A loop proline, next in sequence to a tryptophan, is the landmark of the site studied here on a DUF2470 domain-containing protein. The binder is an antibody Fv.

Target: MLRRPGRAGSAQPPARGRTRRDQYSGGMPHTFDDETLTGVLGHMNRDHSDDNLLIARAFSPIADVISATMTTFDGAAGQWHVITADGVEDVIQVPWPGGEIAERREVRREIVALYDAACARLGVDARPHD

Starting Fv: VH: QVQLQESGPGLVKPSETLSLTCTVSGFSISSYLLHWVRQAPGKGLEWLGVIKQKGKTHYNTPFTSRLTISVDTSKNQFSLKLSSVTAADTAVYYCARFDYSALDHWGQGTLVTVSS VL: EIVLTQSPDFQSVTPKEKVTITCRASQSVFGFLHWYQQKPDQSPKLLIKHASTLESGIPSRFSGSGSGTDFTLTINSLEAEDAATYYCQQSLKQLLTFGQGTKLEIK

Predicted complex (target, then binder):
């Protein structure tokens, strides 16, 4: 599972002008700046806590998740702190469904896709996004 | 560094139980899941099942009554038992590590032949 | 159950050609689609995960694209060692499924 914690924003994405290291050695996920992290995490944890729980239940390697809080993310994955029914706490990472990303608008797209995929996996009707 | 190795008898008689062990090293079994996959000679890949943390299992539908997957964490070993085998169960059996996306590391596979 | 259908089943190819293999899912798997290479008498090897993310150590001539139900594996400028069988696999559902495979042979 991807485990890189979020960091202060690094300079630039490759498409984006992929750096000289984008051939092979550039396996490091994009790091988003603090403004992006704070905005996305605040929105998810304040306004979409039920989505966090659905995502965690769908994709957690740990059974019986009853609480989930999004703690960080990077270009490869989102990260959630989870609590199980028997009180075990852990951190899980869930890869973005569309693969690696580097822009804030891609983060929102992937979170919506993760929510929809979580609903599909759990057999729950997804709410409309439009 | 990451290693998975299947072992067990290469020949099993019909109606008996096929029993295999996968020994793993180079990674924490608490951070990954182990899956079993098989491939009949000349055929494609067939997913058998997975064991999750805390021992919960999920099996492919045709195997739910015959398949048991288990783990011994003290030995870094995963086991597969398939009961009541027939010639249709002749295959190469793989264990593979799941990184919550894909099966990123596979064992070498072991051929099990079901024959009298 | 999610059925993955690959095309073609078999293709005879010449080195340096561009090769395209497709995988169609019976329902959306979003981006949870992965590609494997299996050479004769070897274990499968992960090439691409999440439709387009190249696994570490895989040559850049391999690429993947698609989302939802339609996915493509592309080999730009085929090498002789790329003769193998290629499988797609979905991980949206707990019940993992593989495509039937696409065999590439040289010439």
């Amino acid at each position: 599972m991807l485990r890189r914690p979020g960091r202060a924003g690094s300079a630039q994405p490759p498409a984006r002008g992929r750096t000289r290291r984008d051939q092979y050695s550039g396996g490091m996920p994009h790091t988003f700046d603090d403004e992006t992290l704070t905005g996305v995490l605040g929105h998810m944890n304040r306004d979409h806590s039920d989505d966090n729980l659905l995502i965690a239940r769908a994709f957690s390697p740990i059974a019986d998740v009853i609480s989930a809080t999004m703690t960080t993310f990077d270009g490869a994955a989102g990260q959630w702190h989870v609590i199980t029914a028997d009180g075990v706490e852990d951190v899980i990472q869930v890869p973005w469904p569309g693969g690696e990303i580097a822009e804030r608008r891609e983060v929102r797209r992937e979170i919506v896709a993760l929510y929809d995929a979580a609903c599909a996996r759990l057999g729950v009707d997804a709410r409309p996004h439009d | 560094q990451v290693q998975l190795q299947e072992s067990g008898p290469g020949l099993v008689k019909p109606s008996e139980t096929l029993s295999l062990t996968c020994t793993v090293s180079g990674f924490s079994i608490s951070s990954y899941l182990l899956h079993w996959v098989r491939q009949a000679p000349g055929k494609g890949l067939e997913w058998l099942g997975v064991i999750k943390q805390k021992g919960k299992t999920h099996y492919n539908t045709p195997f739910t009554s015959r398949l048991t997957i288990s783990v011994d964490t003290s030995k870094n070993q995963f086991s597969l038992k398939l009961s009541s085998v027939t010639a249709a169960d002749t295959a190469v059996y793989y264990c593979a590590r799941f990184d919550y996306s894909a099966l990123d590391h596979w064992g070498q596979g072991t051929l099990v032949t079901v024959s009298s | 159950e999610i059925v993955l259908t690959q095309s073609p089943d078999f293709q005879s190819v010449t080195p340096k050609e561009k090769v395209t293999i497709t995988c169609r899912a019976s329902q959306s798997v979003f981006g949870f689609l992965h590609w494997y290479q299996q050479k004769p008498d070897q274990s499968p090897k992960l090439l691409i995960k999440h439709a387009s993310t190249l696994e570490s150590g895989i040559p850049s001539r391999f690429s993947g694209s698609g989302s939802g139900t339609d996915f493509t594996l592309t080999i730009n400028s085929l090498e002789a060692e790329d003769a193998a069988t290629y499988y797609c696999q979905q991980s949206l559902k707990q019940l993992l499924t593989f495509g039937q495979g696409t065999k590439l042979e040289i010439k």

The effect of each change on binding is judged by computer, so structures and outcomes alike are predictions, not measurements. Numbering is sequential along each chain, and binder residues are marked heavy or light. Each step makes one change to the incumbent, the best design so far, and is compared with it.

Step 1, heavy K54S, is predicted to diminish binding. It trades a long, positive side chain in CDR-H2 for a short, neutral one. Neither the start nor the variant can be placed reliably on the target, so contacts cannot explain the result.

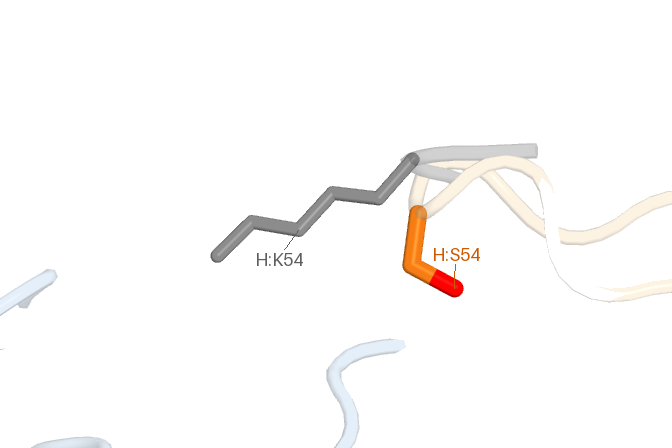
Heavy K54S, with the old binder laid onto the new pose, the old side chain gray and the new one orange; target residues, blue elsewhere, are too distant to be drawn. Each close-up shows one of several predicted models, with close polar atoms joined by dashes; the description keeps to bonds found in a majority of the models.

Step 2, light K93V in CDR-L3, is expected to hurt. Valine gives up both charge and reach, but with the pose uncertain, either could be responsible.

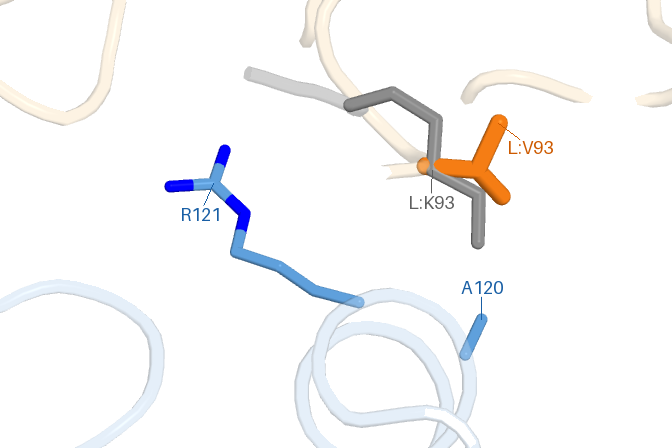
Light K93V beside target A120 and R121.

In step 3, light G31M, the modelled interaction gets weaker. Methionine adds bulk to CDR-L1 and restricts its backbone, though no dependable pose shows whether this matters.

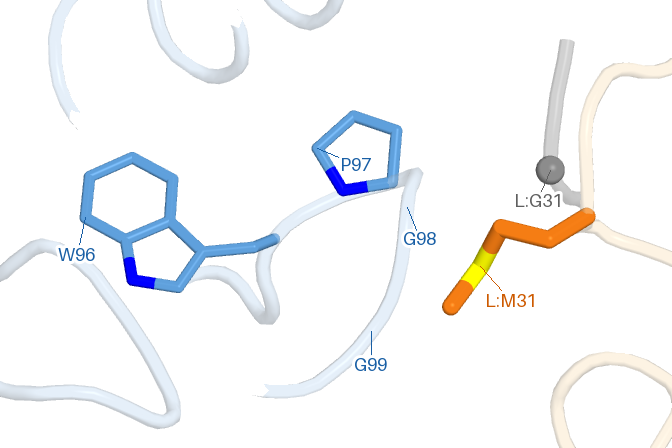
Light G31M with target W96, P97, G98 and G99.

Step 4, light Q94D, is predicted to be harmful. CDR-L3 receives a shorter, negatively charged side chain, and the binding geometry remains too uncertain to interpret.

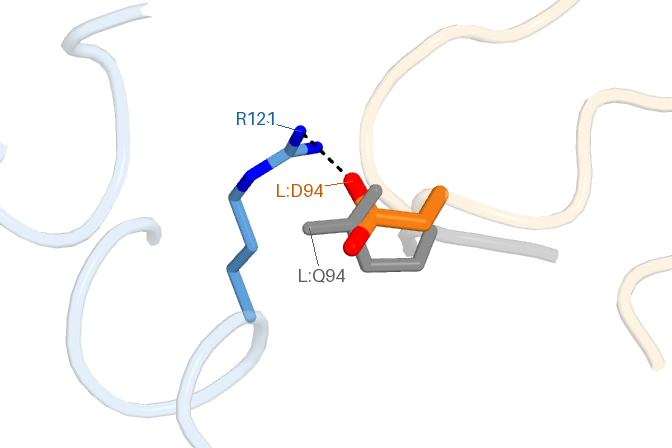
Light Q94D next to target R121.

Light S91Q, step 5, is expected to hurt. The larger glutamine may fit poorly in CDR-L3, but there are no trustworthy contacts to check this against.

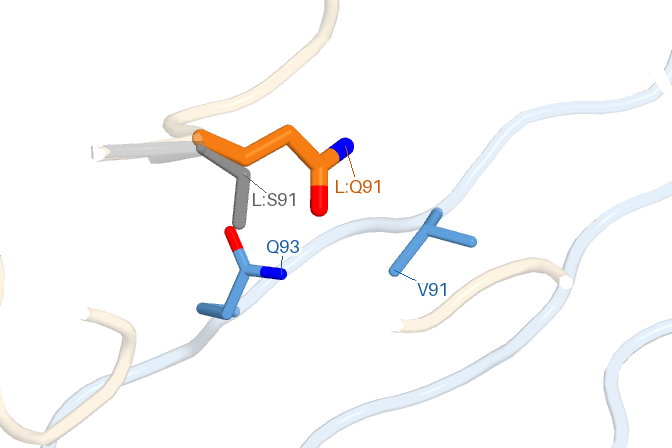
Light S91Q with target V91 and Q93, the old binder laid onto the new pose.

Step 6, heavy Y32W, is predicted to diminish binding. Enlarging this CDR-H1 aromatic leaves the pose unresolved and the cause unclear. The start is still the incumbent.

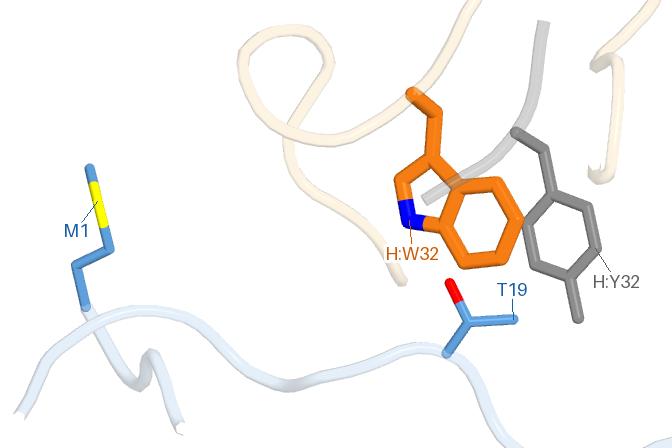
Heavy Y32W with target M1 and T19.

With step 7, heavy Y100I, the modelled interaction gets stronger. The Fv now takes a well-defined pose, in which this CDR-H3 isoleucine rests against the target's strand residues Q93 and P95. A compact, branched hydrocarbon plausibly suits that surface better than tyrosine's long, polar-tipped ring. The change is carried forward.

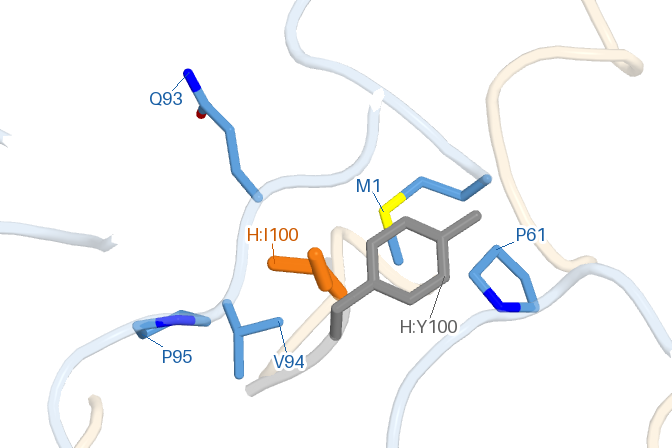
Heavy Y100I among target P61, Q93, V94 and P95.

Step 8, heavy K52F, is predicted to be very harmful. In the incumbent, this CDR-H2 lysine hydrogen-bonds to the backbone of target S60 and lies against target P61. With phenylalanine, the pose becomes uncertain. The ring cannot donate that hydrogen bond, which, perhaps together with its bulk, may account for the loss.

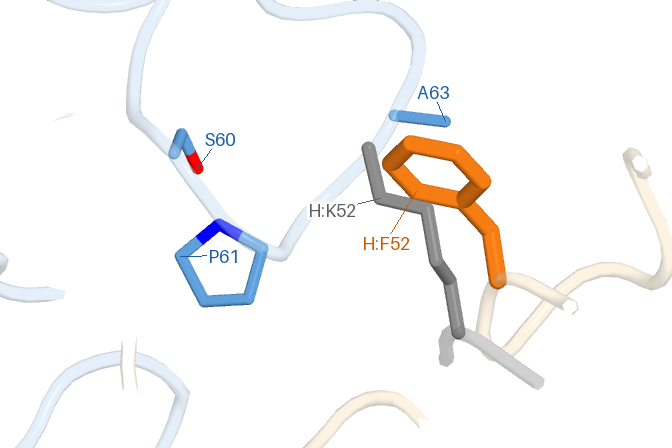
Heavy K52F near target S60, P61 and A63.

Step 9, light F32L, is expected to hurt badly. The CDR-L1 phenylalanine touches target F59, P97 (the landmark proline) and A117, spanning helical and loop parts of the site. The leucine variant has no reliable placement. Since leucine is also hydrophobic, the ring's size and flat face are probably what count.

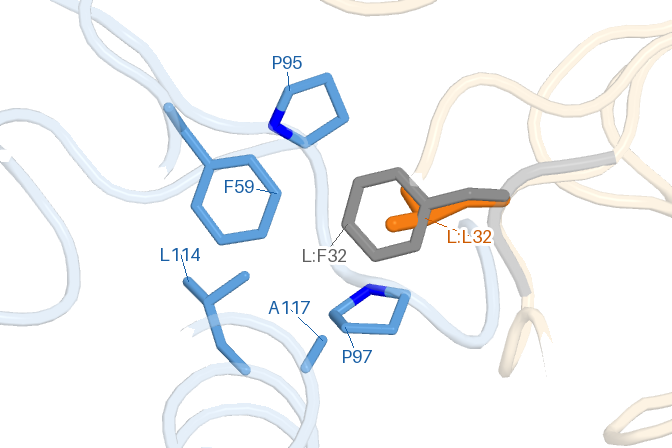
Light F32L with target F59, P95, P97, L114 and A117, the variant laid onto the earlier design's pose.

In step 10, light L92Y, the modelled interaction weakens. This CDR-L3 leucine sits against target A117, while its backbone hydrogen-bonds to target R121. Tyrosine leaves the pose in doubt, possibly because it is too large to let the loop stay so close to the helix.

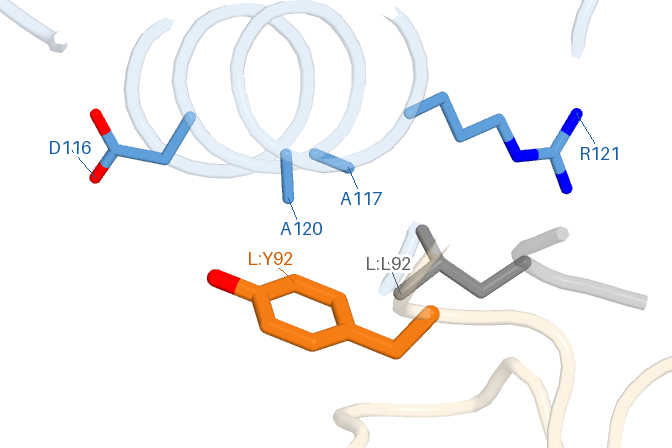
Light L92Y beside target D116, A117, A120 and R121.

Step 11, heavy I100S, is predicted to diminish binding. Serine offers little of the nonpolar surface that isoleucine brings to target Q93 and P95, and the pose is no longer well defined. With both tyrosine and serine ranking below isoleucine, this position appears to prefer a medium-sized aliphatic side chain. Heavy I100 stays.

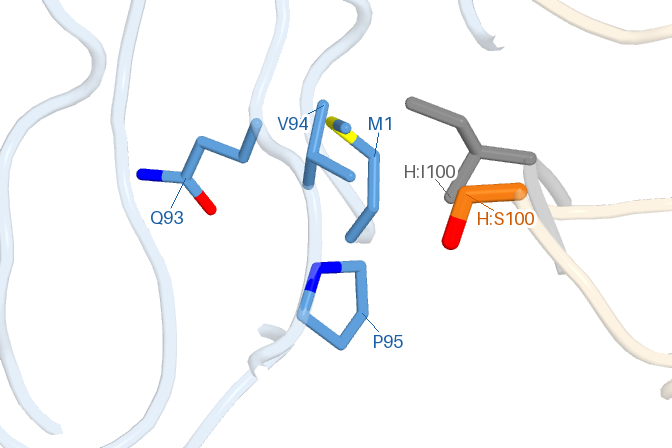
Heavy I100S with target Q93, V94 and P95.

Step 12, heavy K54R, is predicted to boost binding greatly. Lysine forms a salt bridge with target D86; arginine keeps it and also leans on target V88. The pose shifts, bringing heavy Y32 against target D22 and Q23, with a hydrogen bond to the D22 backbone. Arginine's longer reach and broad charged tip may serve this acidic loop better, and a need for positive charge would also fit the serine result in step 1. This variant becomes the incumbent.

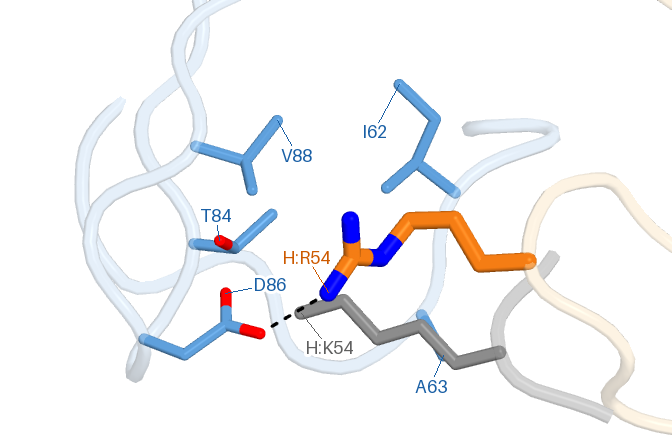
Heavy K54R among target I62, A63, T84, D86 and V88.

Heavy S101I, step 13, is expected to help a great deal. The CDR-H3 serine only grazes target P95, whereas isoleucine packs against both P95 and target Y24. The pose moves again: heavy R54 adds a salt bridge with target D64, heavy I100 gains target I92 and V94, and heavy Y32 loses its recent contacts. Burying hydrocarbon against the proline and tyrosine rings is a likely source of the gain, though the rearranged contacts may contribute. The change is kept.

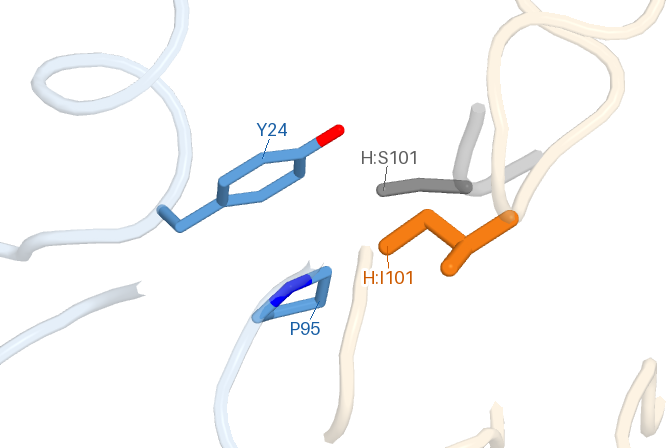
Heavy S101I with target Y24 and P95, the old binder laid onto the new pose.

Step 14, light Q94R, is predicted to be harmful. Glutamine just brushes target R121, and arginine presses against it, putting like charges together. Elsewhere, heavy I100 picks up target F59 but loses V94. Repulsion could play a part, yet aspartate also ranks below glutamine in step 4, so charge pairing alone does not explain this position. A neutral side chain may simply suit it better.

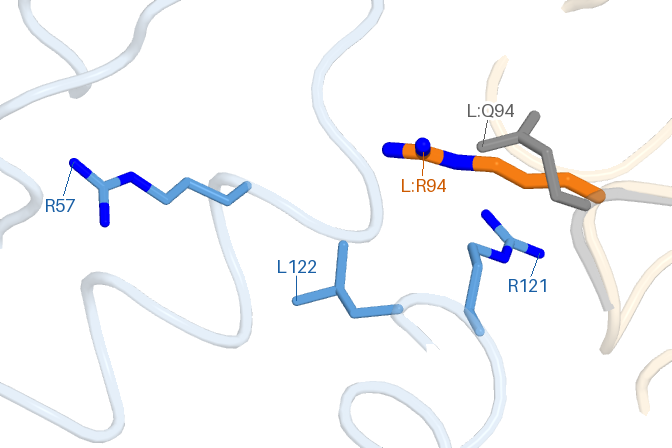
Light Q94R near target R57, R121 and L122.

In step 15, heavy Q53I, the modelled interaction gets much weaker. The CDR-H2 glutamine contacts target I62. Isoleucine retains that contact and adds packing and a backbone-to-backbone hydrogen bond with target P61. The pose shifts, however, and although light K93 gains a hydrogen bond to the backbone of target A120, heavy R54 loses its bridge to target D64 and heavy I100 comes off target I92 and V94. The local gains seem to cost more valuable contacts elsewhere.

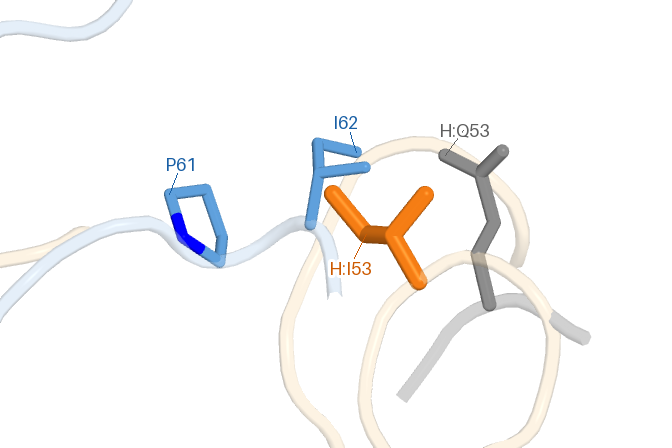
Heavy Q53I with target P61 and I62, the old binder laid onto the new pose.

Step 16, light K93S, is expected to hurt. Lysine lies against target A120, while serine makes no lasting contact. Light Q94 settles onto target R121, but heavy I100 again loses target I92 and V94. Together with valine in step 2, this suggests that lysine's length is useful, although its charge may matter too.

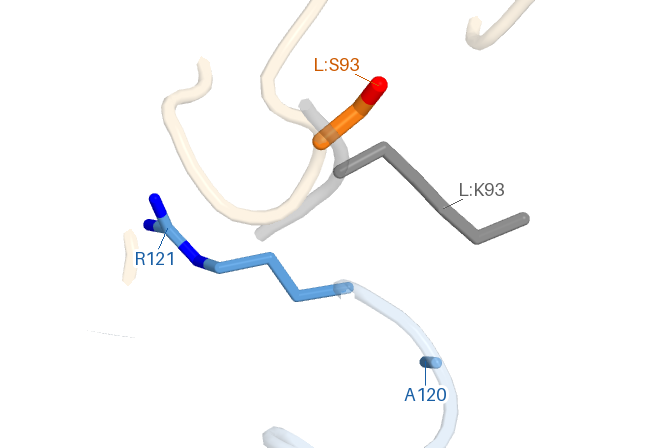
Light K93S beside target A120 and R121.

The best design of the series is the one from step 13. It carries heavy K54R, Y100I and S101I with an unchanged light chain, has a confidently modelled interface, and is predicted to bind far better than the start.

Final Fv: VH: QVQLQESGPGLVKPSETLSLTCTVSGFSISSYLLHWVRQAPGKGLEWLGVIKQRGKTHYNTPFTSRLTISVDTSKNQFSLKLSSVTAADTAVYYCARFDIIALDHWGQGTLVTVSS VL: EIVLTQSPDFQSVTPKEKVTITCRASQSVFGFLHWYQQKPDQSPKLLIKHASTLESGIPSRFSGSGSGTDFTLTINSLEAEDAATYYCQQSLKQLLTFGQGTKLEIK

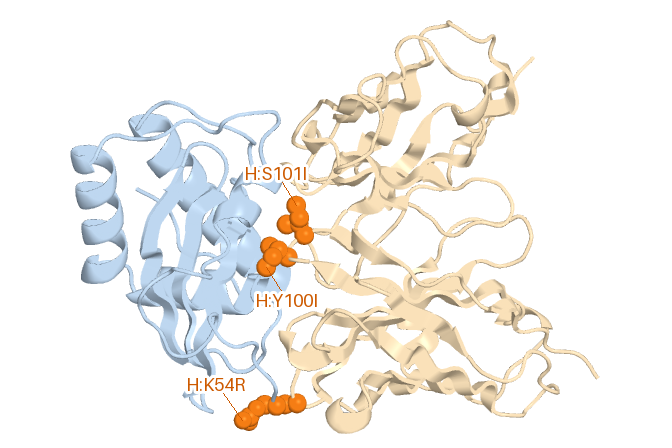
The whole final complex, with the target pale blue, the binder pale orange and the side chains that differ from the start as orange spheres.

Against this target, the predictions favor a hydrophobic CDR-H3 supported by positive charge in CDR-H2. Isoleucine at heavy 100 covers target I92 and V94, and isoleucine at heavy 101 meets target Y24 and P95. Arginine at heavy 54 pairs with target D64 and D86. Nearby, heavy L33 and Q53 rest on target P61 and I62, respectively. Lysine is preferred to phenylalanine at heavy 52, although it is not among the final contacts.

On the light chain, the favored design surrounds target P97 with the rings of light F30, F32 and H50, plus a backbone hydrogen bond from light G31. Light L92 and K93 lie along the target helix at A117 and A120, and the backbones of light S91 and L92 hold target R121. Light K49 and T53 reach target Q23 and Y24, but, like light F30 and H50 and heavy L33, they are untested here.

The predictions disfavor added bulk at light 31, 91 and 92, loss of the ring at light 32, shorter side chains at light 93, aspartate or arginine at light 94, and serine at heavy 54, 100 or 101. They also weigh against tryptophan at heavy 32 and isoleucine at heavy 53, where extra local contact comes with heavy I100 losing its hold on target I92 and V94.